Nanobody variants against an acyl carrier-related protein of Dorea longicatena

A tryptophan on a loop is the landmark of this site, next to helices bearing leucine, isoleucine and aromatic side chains. The target is the peptide maturation system acyl carrier-related protein of Dorea longicatena, possibly a single domain of it, and the binder is a nanobody. All structures and effects on binding reported here come from computation, not experiment.

Target sequence: MNEEEKLKQIIIKVGGDYEYIRAHPKEKLLGRKIGLWARDLLIIYFEIKKELNINIPENMIINGEFDTYEGIEKIVMDN

Starting nanobody: EVQLVESGGGVVQPGGSLRLSCVASRISSGLPFMAWYRQTPGNQRDWLATILSTGSTEYADSVKGRFTVSRDNAKNTVYLQMNSLRPEDTALYYCRDLIREYWGQGTLVTVSS

Structure prediction before any mutation:
Amino acid sequence: MNEEEKLKQIIIKVGGDYEYIRAHPKEKLLGRKIGLWARDLLIIYFEIKKELNINIPENMIINGEFDTYEGIEKIVMDN
Amino acid sequence: EVQLVESGGGVVQPGGSLRLSCVASRISSGLPFMAWYRQTPGNQRDWLATILSTGSTEYADSVKGRFTVSRDNAKNTVYLQMNSLRPEDTALYYCRDLIREYWGQGTLVTVSS
């Protein structure tokens, strides 16, 4: 299973609408249109670390770059 | 390496207010996702509120509308404003760094008539 397919499964696991989210990569995941919760982002964070064996830089979290599909995809693809 | 220190706990009457602080030290890059929990004797720690690095917040139903979490990134500090306190809010309150998975030592809040 490639990295993109694993990311898809993680988003589906937290109840995200993957097709909509992928089609709107700059949309805020916690915004009303996508409607994920803070706990969903936390689950996505730890699932990416575990399932993809990726070490996510803390600065990306601290700087607010882990709040859109574009930001998360960049983390996954740059590893 | 990161050390979280809670403060602001004390004794307060029902209906009163308290403001808790959580200061991070030995930190090089700032606070990520942070949360507040509380614990009563013999029970697991209960999640109360989360605040993301962007400022977005989420609350447990039991405290929604009464508690407000906020952050001051320049001071590496997270706050919990607690209003309309009830005796069942009596607990040891902890902050947590959700990304680095560190706990603070806790600060005791007692609400009694």

Numbering is sequential along each chain. Edits are always to the binder, and each variant is built on and compared with the current lead, initially the starting nanobody.

(1) Gly30 to Arg and Phe33 to Trp in CDR1, with Ser53 to Asp in CDR2, probably leave the binder less tightly bound in the model. In the starting design, Gly30 grazes target Ile62, Phe33 rests against target Ile61, and Ser53 hydrogen-bonds to the Ile61 backbone while touching Ile62. Added bulk or charge may suit this nonpolar patch poorly, but the variant cannot be placed reliably and no single edit can be blamed.

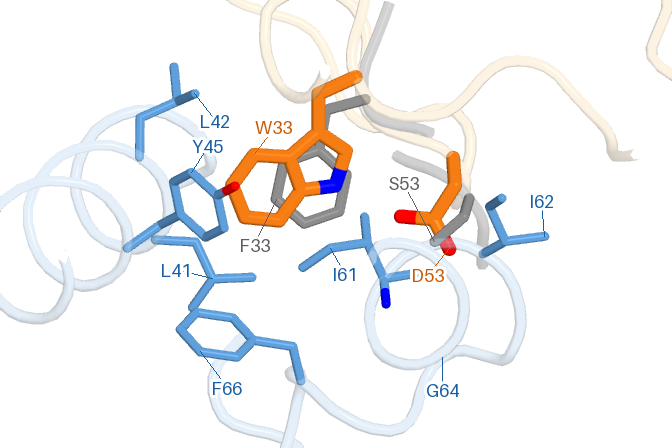
Phe33 to Trp and Ser53 to Asp near target Leu41, Leu42, Ile61 and Ile62, with old side chains in gray, new ones in orange and target residues in blue. These views use one predicted model apiece and draw its polar contacts as dashes; some don't hold up in repeat predictions, and the text doesn't count them.

(2) Leu52 to Met in CDR2 appears to impair predicted binding. The leucine lies against target Leu30 and Ala38, whereas the methionine variant has no dependable binding geometry. Both side chains are hydrophobic, so the longer, more flexible shape may be the difficulty.

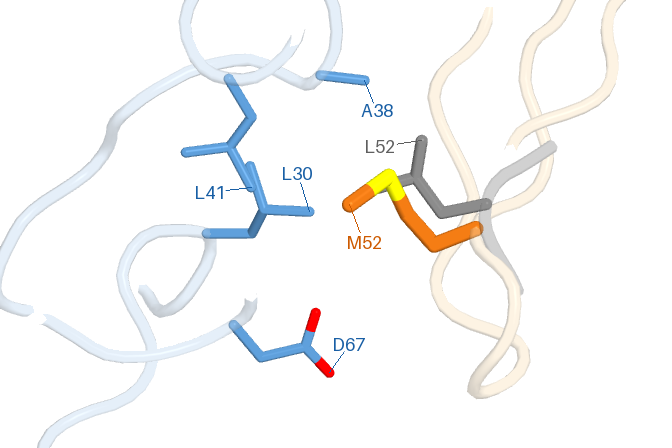
Leu52 to Met, with target Leu30, Ala38, Leu41 and Asp67.

(3) As a result of Gly30 to Ser, Phe33 to Leu and, in CDR2, Glu58 to Ile, predicted affinity falls sharply. Binder Glu58 touches target Trp37 and Ala38, hydrogen-bonds to the backbone of Ala38 and Arg39, and forms a salt bridge with Arg39. Isoleucine cannot supply these polar interactions, and the ring beside target Ile61 is also removed. The new complex is too uncertain to separate the effects.

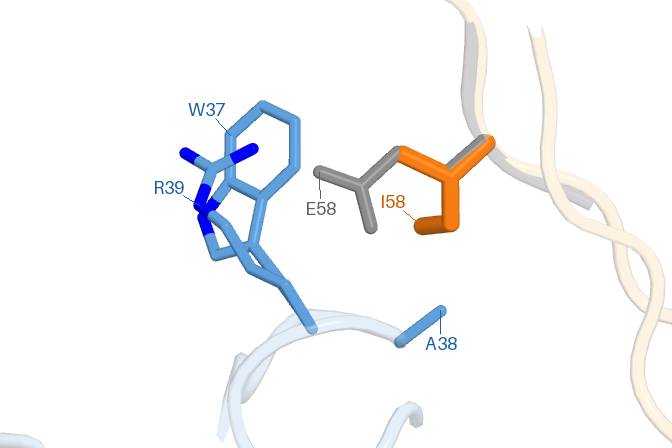
Glu58 to Ile near target Trp37, Ala38 and Arg39, with the variant superposed on the earlier design's pose.

(4) For Ser53 to Gly, Thr54 to Pro and Gly55 to Asp, all in CDR2, the prediction is tighter binding. Position 53 gives up its hydrogen bond to target Ile61, while Pro54 adds target Asn63 to the existing Gly64 contact. Asp55 forms a salt bridge with target Lys28 where glycine had no steady partner, although it also approaches the like-charged Asp67. Binder Pro32 gains target Glu58 and Ile62, and Phe33 gains Leu42. Binder Leu52 leaves Leu30 and Ala38, and binder Glu58 loses its bond to the Arg39 backbone. The interface seems to resettle as a whole, and all three edits enter the current lead.

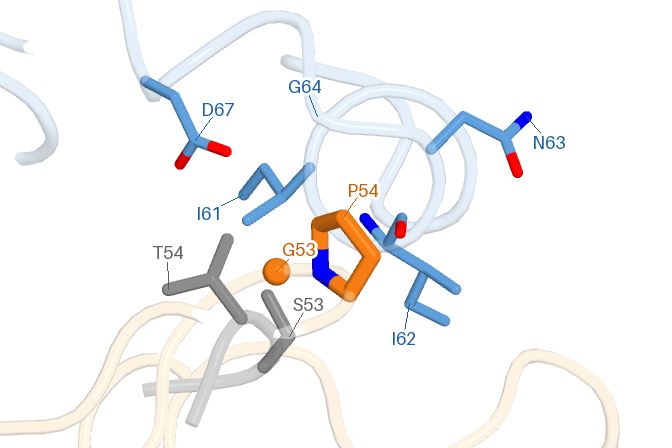
Thr54 to Pro and Ser53 to Gly, with target Ile61, Ile62, Asn63, Gly64 and Asp67.

(5) Leu98 to Val in CDR3 probably makes modelled binding much weaker. Both residues touch target Leu42, so the contacts alone do not explain the loss. The shorter valine may fill the space less completely.

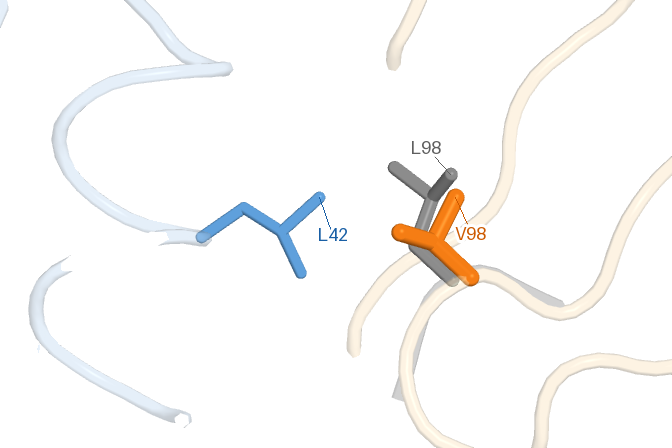
Leu98 to Val, with target Leu42.

(6) Glu58 to Leu appears to impair computed binding severely. Leucine stays against target Trp37 and Ala38 and adds Leu30, while binder Phe33 reaches target Phe66. However, the hydrogen bond to the Ala38 backbone disappears, along with the Asp55 salt bridge to target Lys28 and the Pro54 contact with target Gly64. Extra hydrophobic contact seems a poor exchange for a polar partner to the target backbone.

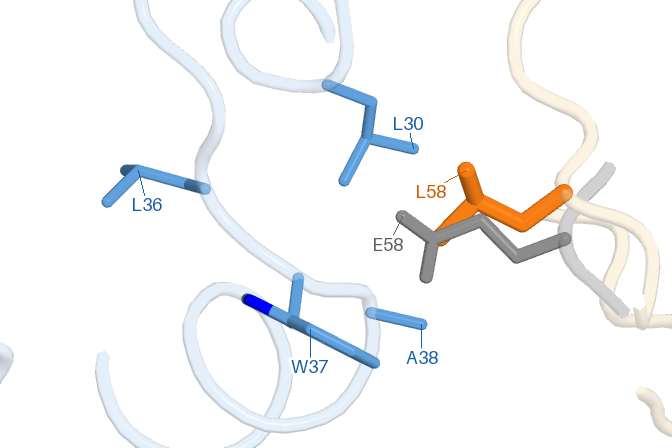
Glu58 to Leu, with target Leu30, Leu36, Trp37 and Ala38.

(7) With Leu31 to Thr in CDR1, Pro54 to Leu and Glu58 to Tyr, expected affinity drops steeply. Leu31 only brushes target Ile62, but Pro54 sits against target Asn63 and Gly64, and binder Glu58 bonds to the Ala38 backbone. Losing the rigid proline or that bond could matter, though no trustworthy complex emerges to distinguish the causes.

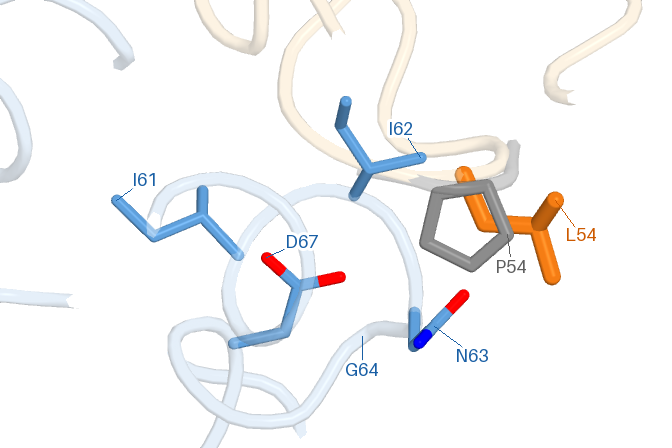
Pro54 to Leu, with target Ile61, Ile62, Asn63, Gly64 and Asp67.

(8) Leu98 to Ile is predicted to bind far more loosely than the current lead. Leucine meets target Leu42, while its isomer yields no settled arrangement. Isoleucine and valine both branch next to the backbone, which suggests that shape matters here beyond size or hydrophobicity.

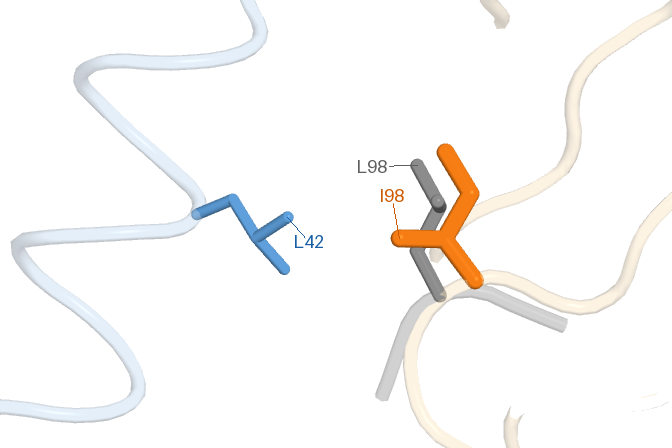
Leu98 to Ile, with target Leu42.

(9) Phe33 to Tyr probably leaves a much weaker binder, according to the model. In the current lead the ring lies against target Leu41 and Leu42, and with tyrosine the binder's position becomes uncertain. A hydroxyl may find neither room nor a hydrogen-bond partner between these leucines.

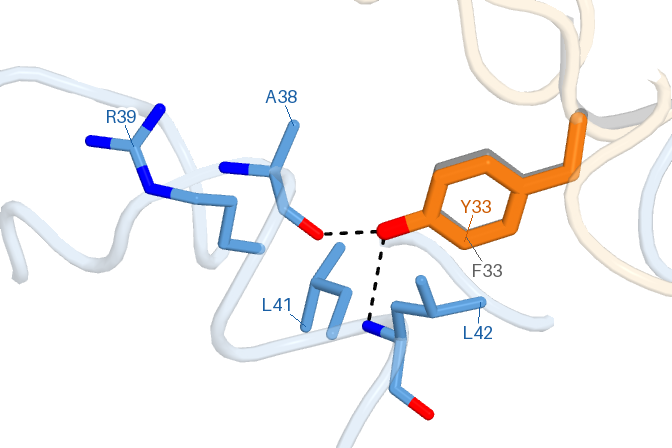
Phe33 to Tyr, with target Ala38, Arg39, Leu41 and Leu42.

(10) Phe33 to Glu appears to weaken predicted binding greatly. Again no reliable complex forms. The edit removes the ring from target Leu41 and Leu42 and offers them a carboxylate, which would be costly to bury.

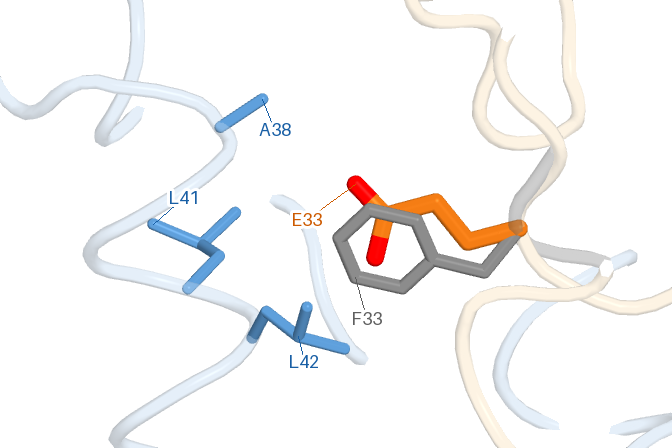
Phe33 to Glu near target Ala38, Leu41 and Leu42, with the variant superposed on the earlier design's pose.

(11) As a result of Glu58 to Gln, modelled affinity increases. Glutamine keeps the contact with target Trp37 and the bond to the Ala38 backbone, and adds a bond to the Leu36 backbone, plausibly because an amide can donate hydrogen bonds as well as accept them. Binder Phe33, Leu52 and Ser56 gain target Phe66, Ile61 and Asp67, respectively. The Lys28 salt bridge and the Gly64 contact lapse, as they do with leucine, so backbone bonding is the likelier difference between those variants. Gln58 joins the current lead.

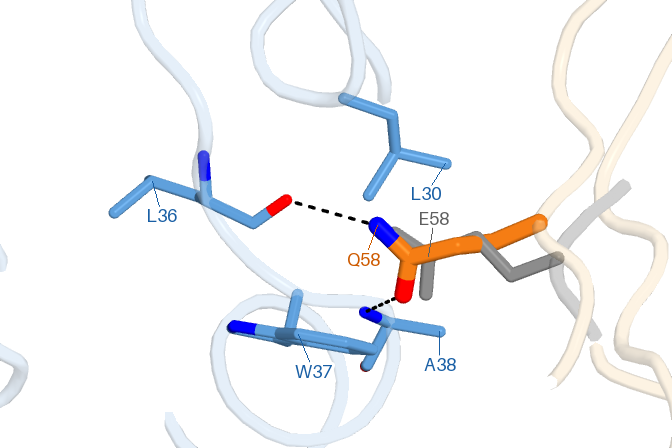
Glu58 to Gln, with target Leu30, Leu36, Trp37 and Ala38.

(12) For Gly30 to Arg alone, the computed outcome is tighter binding. Where glycine merely skims target Ile62, arginine lies along target Glu58 and Ile62, makes a backbone hydrogen bond with that glutamate, and hydrogen-bonds to Asn59. Binder Asn73 gains Ile62, while Pro32 loses it and Arg71 loses a bond to its backbone. A long side chain with a polar tip seems to suit this mixed surface, which points to the other edits as the trouble in variant 1. Arg30 is carried forward.

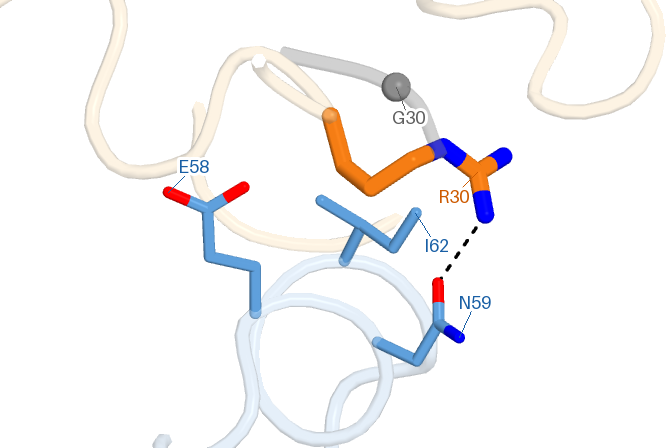
Gly30 to Arg, with target Glu58, Asn59 and Ile62.

(13) Pro54 to Thr with Asp55 to Leu probably loosens modelled binding considerably. Threonine trades the proline's contact with target Asn63 for a hydrogen bond to the Ile62 backbone. Leucine touches target Lys28, whereas the aspartate only grazes Asp67. Binder Gln58 gains target Leu30, but Phe33, Leu52 and Ser56 lose target Leu41, Ile61 and Asp67, respectively. A changed CDR2 shape may be disturbing the neighboring packing.

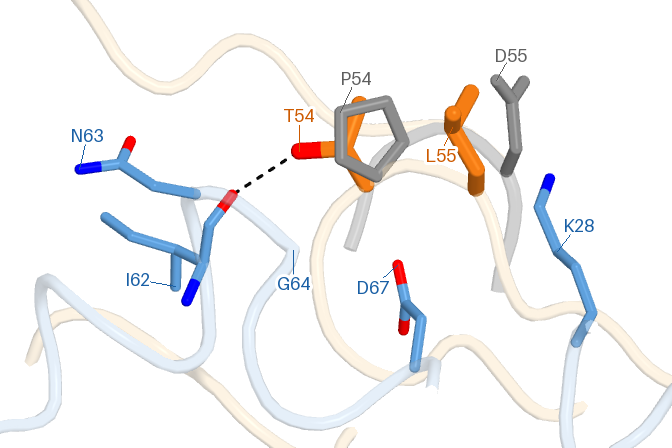
Pro54 to Thr and Asp55 to Leu, with target Lys28, Ile62, Asn63, Gly64 and Asp67.

(14) Pro32 to Met, Gly53 to Val and Gln58 to Leu together appear to impair predicted binding heavily. Pro32 normally meets target Glu58 and Ile61, and Gly53 lies lightly against Ile61, Ile62 and Gly64, where valine could crowd. Leucine cannot reproduce the glutamine's bonds to the target backbone. The variant's placement is unresolved, so these causes remain conjectures.

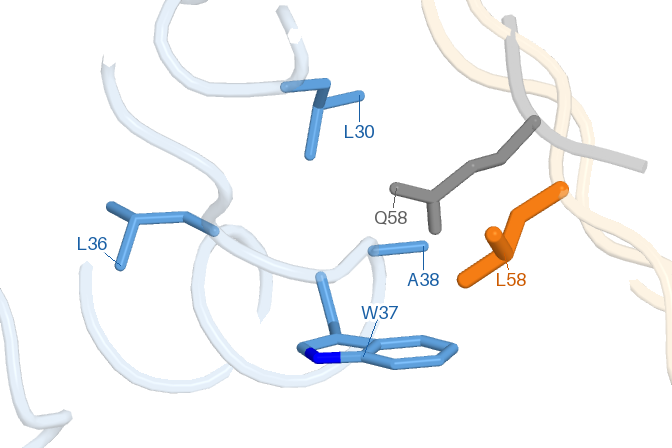
Gln58 to Leu, with target Leu30, Leu36, Trp37 and Ala38.

(15) Following Arg30 to Trp, predicted affinity decreases sharply. Tryptophan preserves the backbone hydrogen bond with target Glu58 and touches Glu58, Asn59 and Ile62, but no longer hydrogen-bonds to Asn59. That loss, and the removal of positive charge near a glutamate, may outweigh the ring's packing.

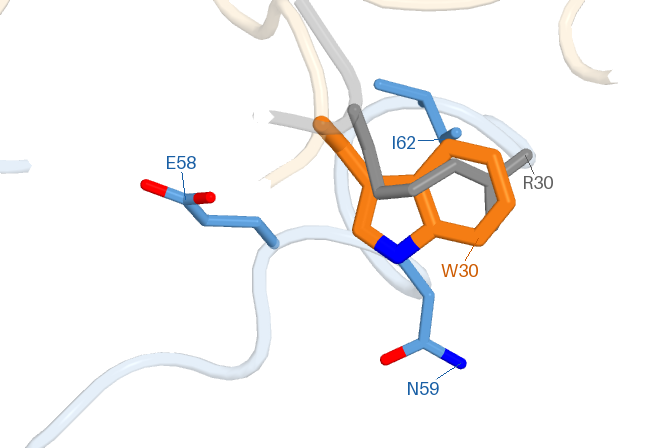
Arg30 to Trp, with target Glu58, Asn59 and Ile62.

(16) For Arg30 to Thr, Leu52 to Val and Ile99 to Leu in CDR3, the prediction is looser binding. Thr30 hydrogen-bonds to target Glu58 and touches Ile62 but loses Asn59. Val52 moves from target Ile61 and Phe66 to Leu30 and Leu41, and Leu99 adds target Phe46 to Tyr45. Binder Pro32 and Pro54 regain target Ile62 and Gly64, while Ser56 leaves target Asp67 and Asp55 comes near its like charge. The lost Asn59 bond echoes variant 15, but no edit is isolated.

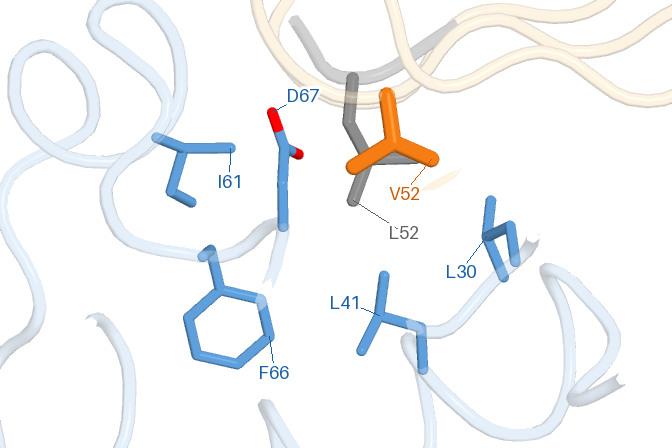
Leu52 to Val, with target Leu30, Leu41, Ile61, Phe66 and Asp67.

(17) Leu52 to Ile with Thr57 to Ile, both in CDR2, probably tightens modelled binding. Position 52 shifts from target Ile61 and Phe66 to Ala38 and Leu41, while position 57 only brushes target Leu30 before and after. Binder Pro54 regains target Gly64, and Asp55 gains contact with Lys28 and a backbone hydrogen bond with Asp67. Ser56 loses its packing against Asp67, and Gln58 its bond to Leu36. The pair may seat CDR2 more favorably, and both edits are kept.

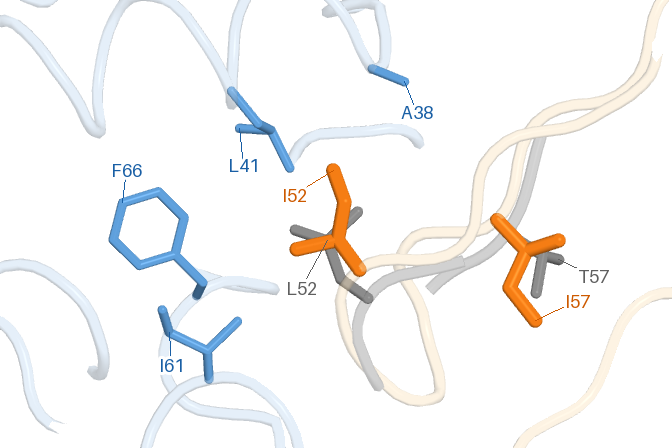
Leu52 to Ile and Thr57 to Ile, with target Ala38, Leu41, Ile61 and Phe66.

Variant 17 is the best design overall, with a confidently modelled interface and far stronger predicted binding than the starting nanobody. It carries Arg30, Ile52, Gly53, Pro54, Asp55, Ile57 and Gln58.

Final nanobody: EVQLVESGGGVVQPGGSLRLSCVASRISSRLPFMAWYRQTPGNQRDWLATIIGPDSIQYADSVKGRFTVSRDNAKNTVYLQMNSLRPEDTALYYCRDLIREYWGQGTLVTVSS

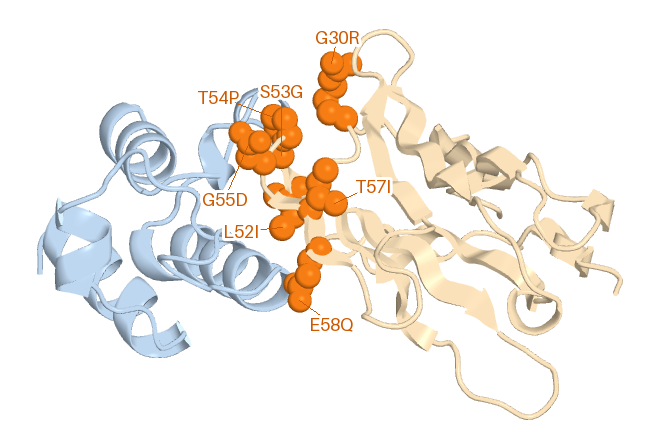
The whole final complex, with the target in pale blue, the binder in pale orange and side chains that differ from the start as orange spheres.

The predictions favor a closely fitted hydrophobic center. Binder Phe33 meets target Leu41, Leu42, Tyr45, Ile61 and Phe66. Around it, Leu98 covers target Leu42, Ile99 covers Tyr45 and Phe46, and Ile52 covers Ala38 and Leu41. They disfavor a hydroxyl or charge at position 33, branching next to the backbone at 98, and methionine at 52.

At the edges, the predictions favor polar side chains that can hydrogen-bond: binder Gln58 for the target backbone beside Trp37, and Arg30 for target Glu58 and Asn59, with Arg100 also forming a salt bridge to that glutamate. The Gly53, Pro54 and Asp55 segment, favored as a group, fits from target Ile61 to Asp67 and offers a negative charge to Lys28. The exchange to avoid is polar bonding for hydrophobic bulk, since leucine at binder position 58 and tryptophan at 30 both touch the target yet lower predicted affinity sharply.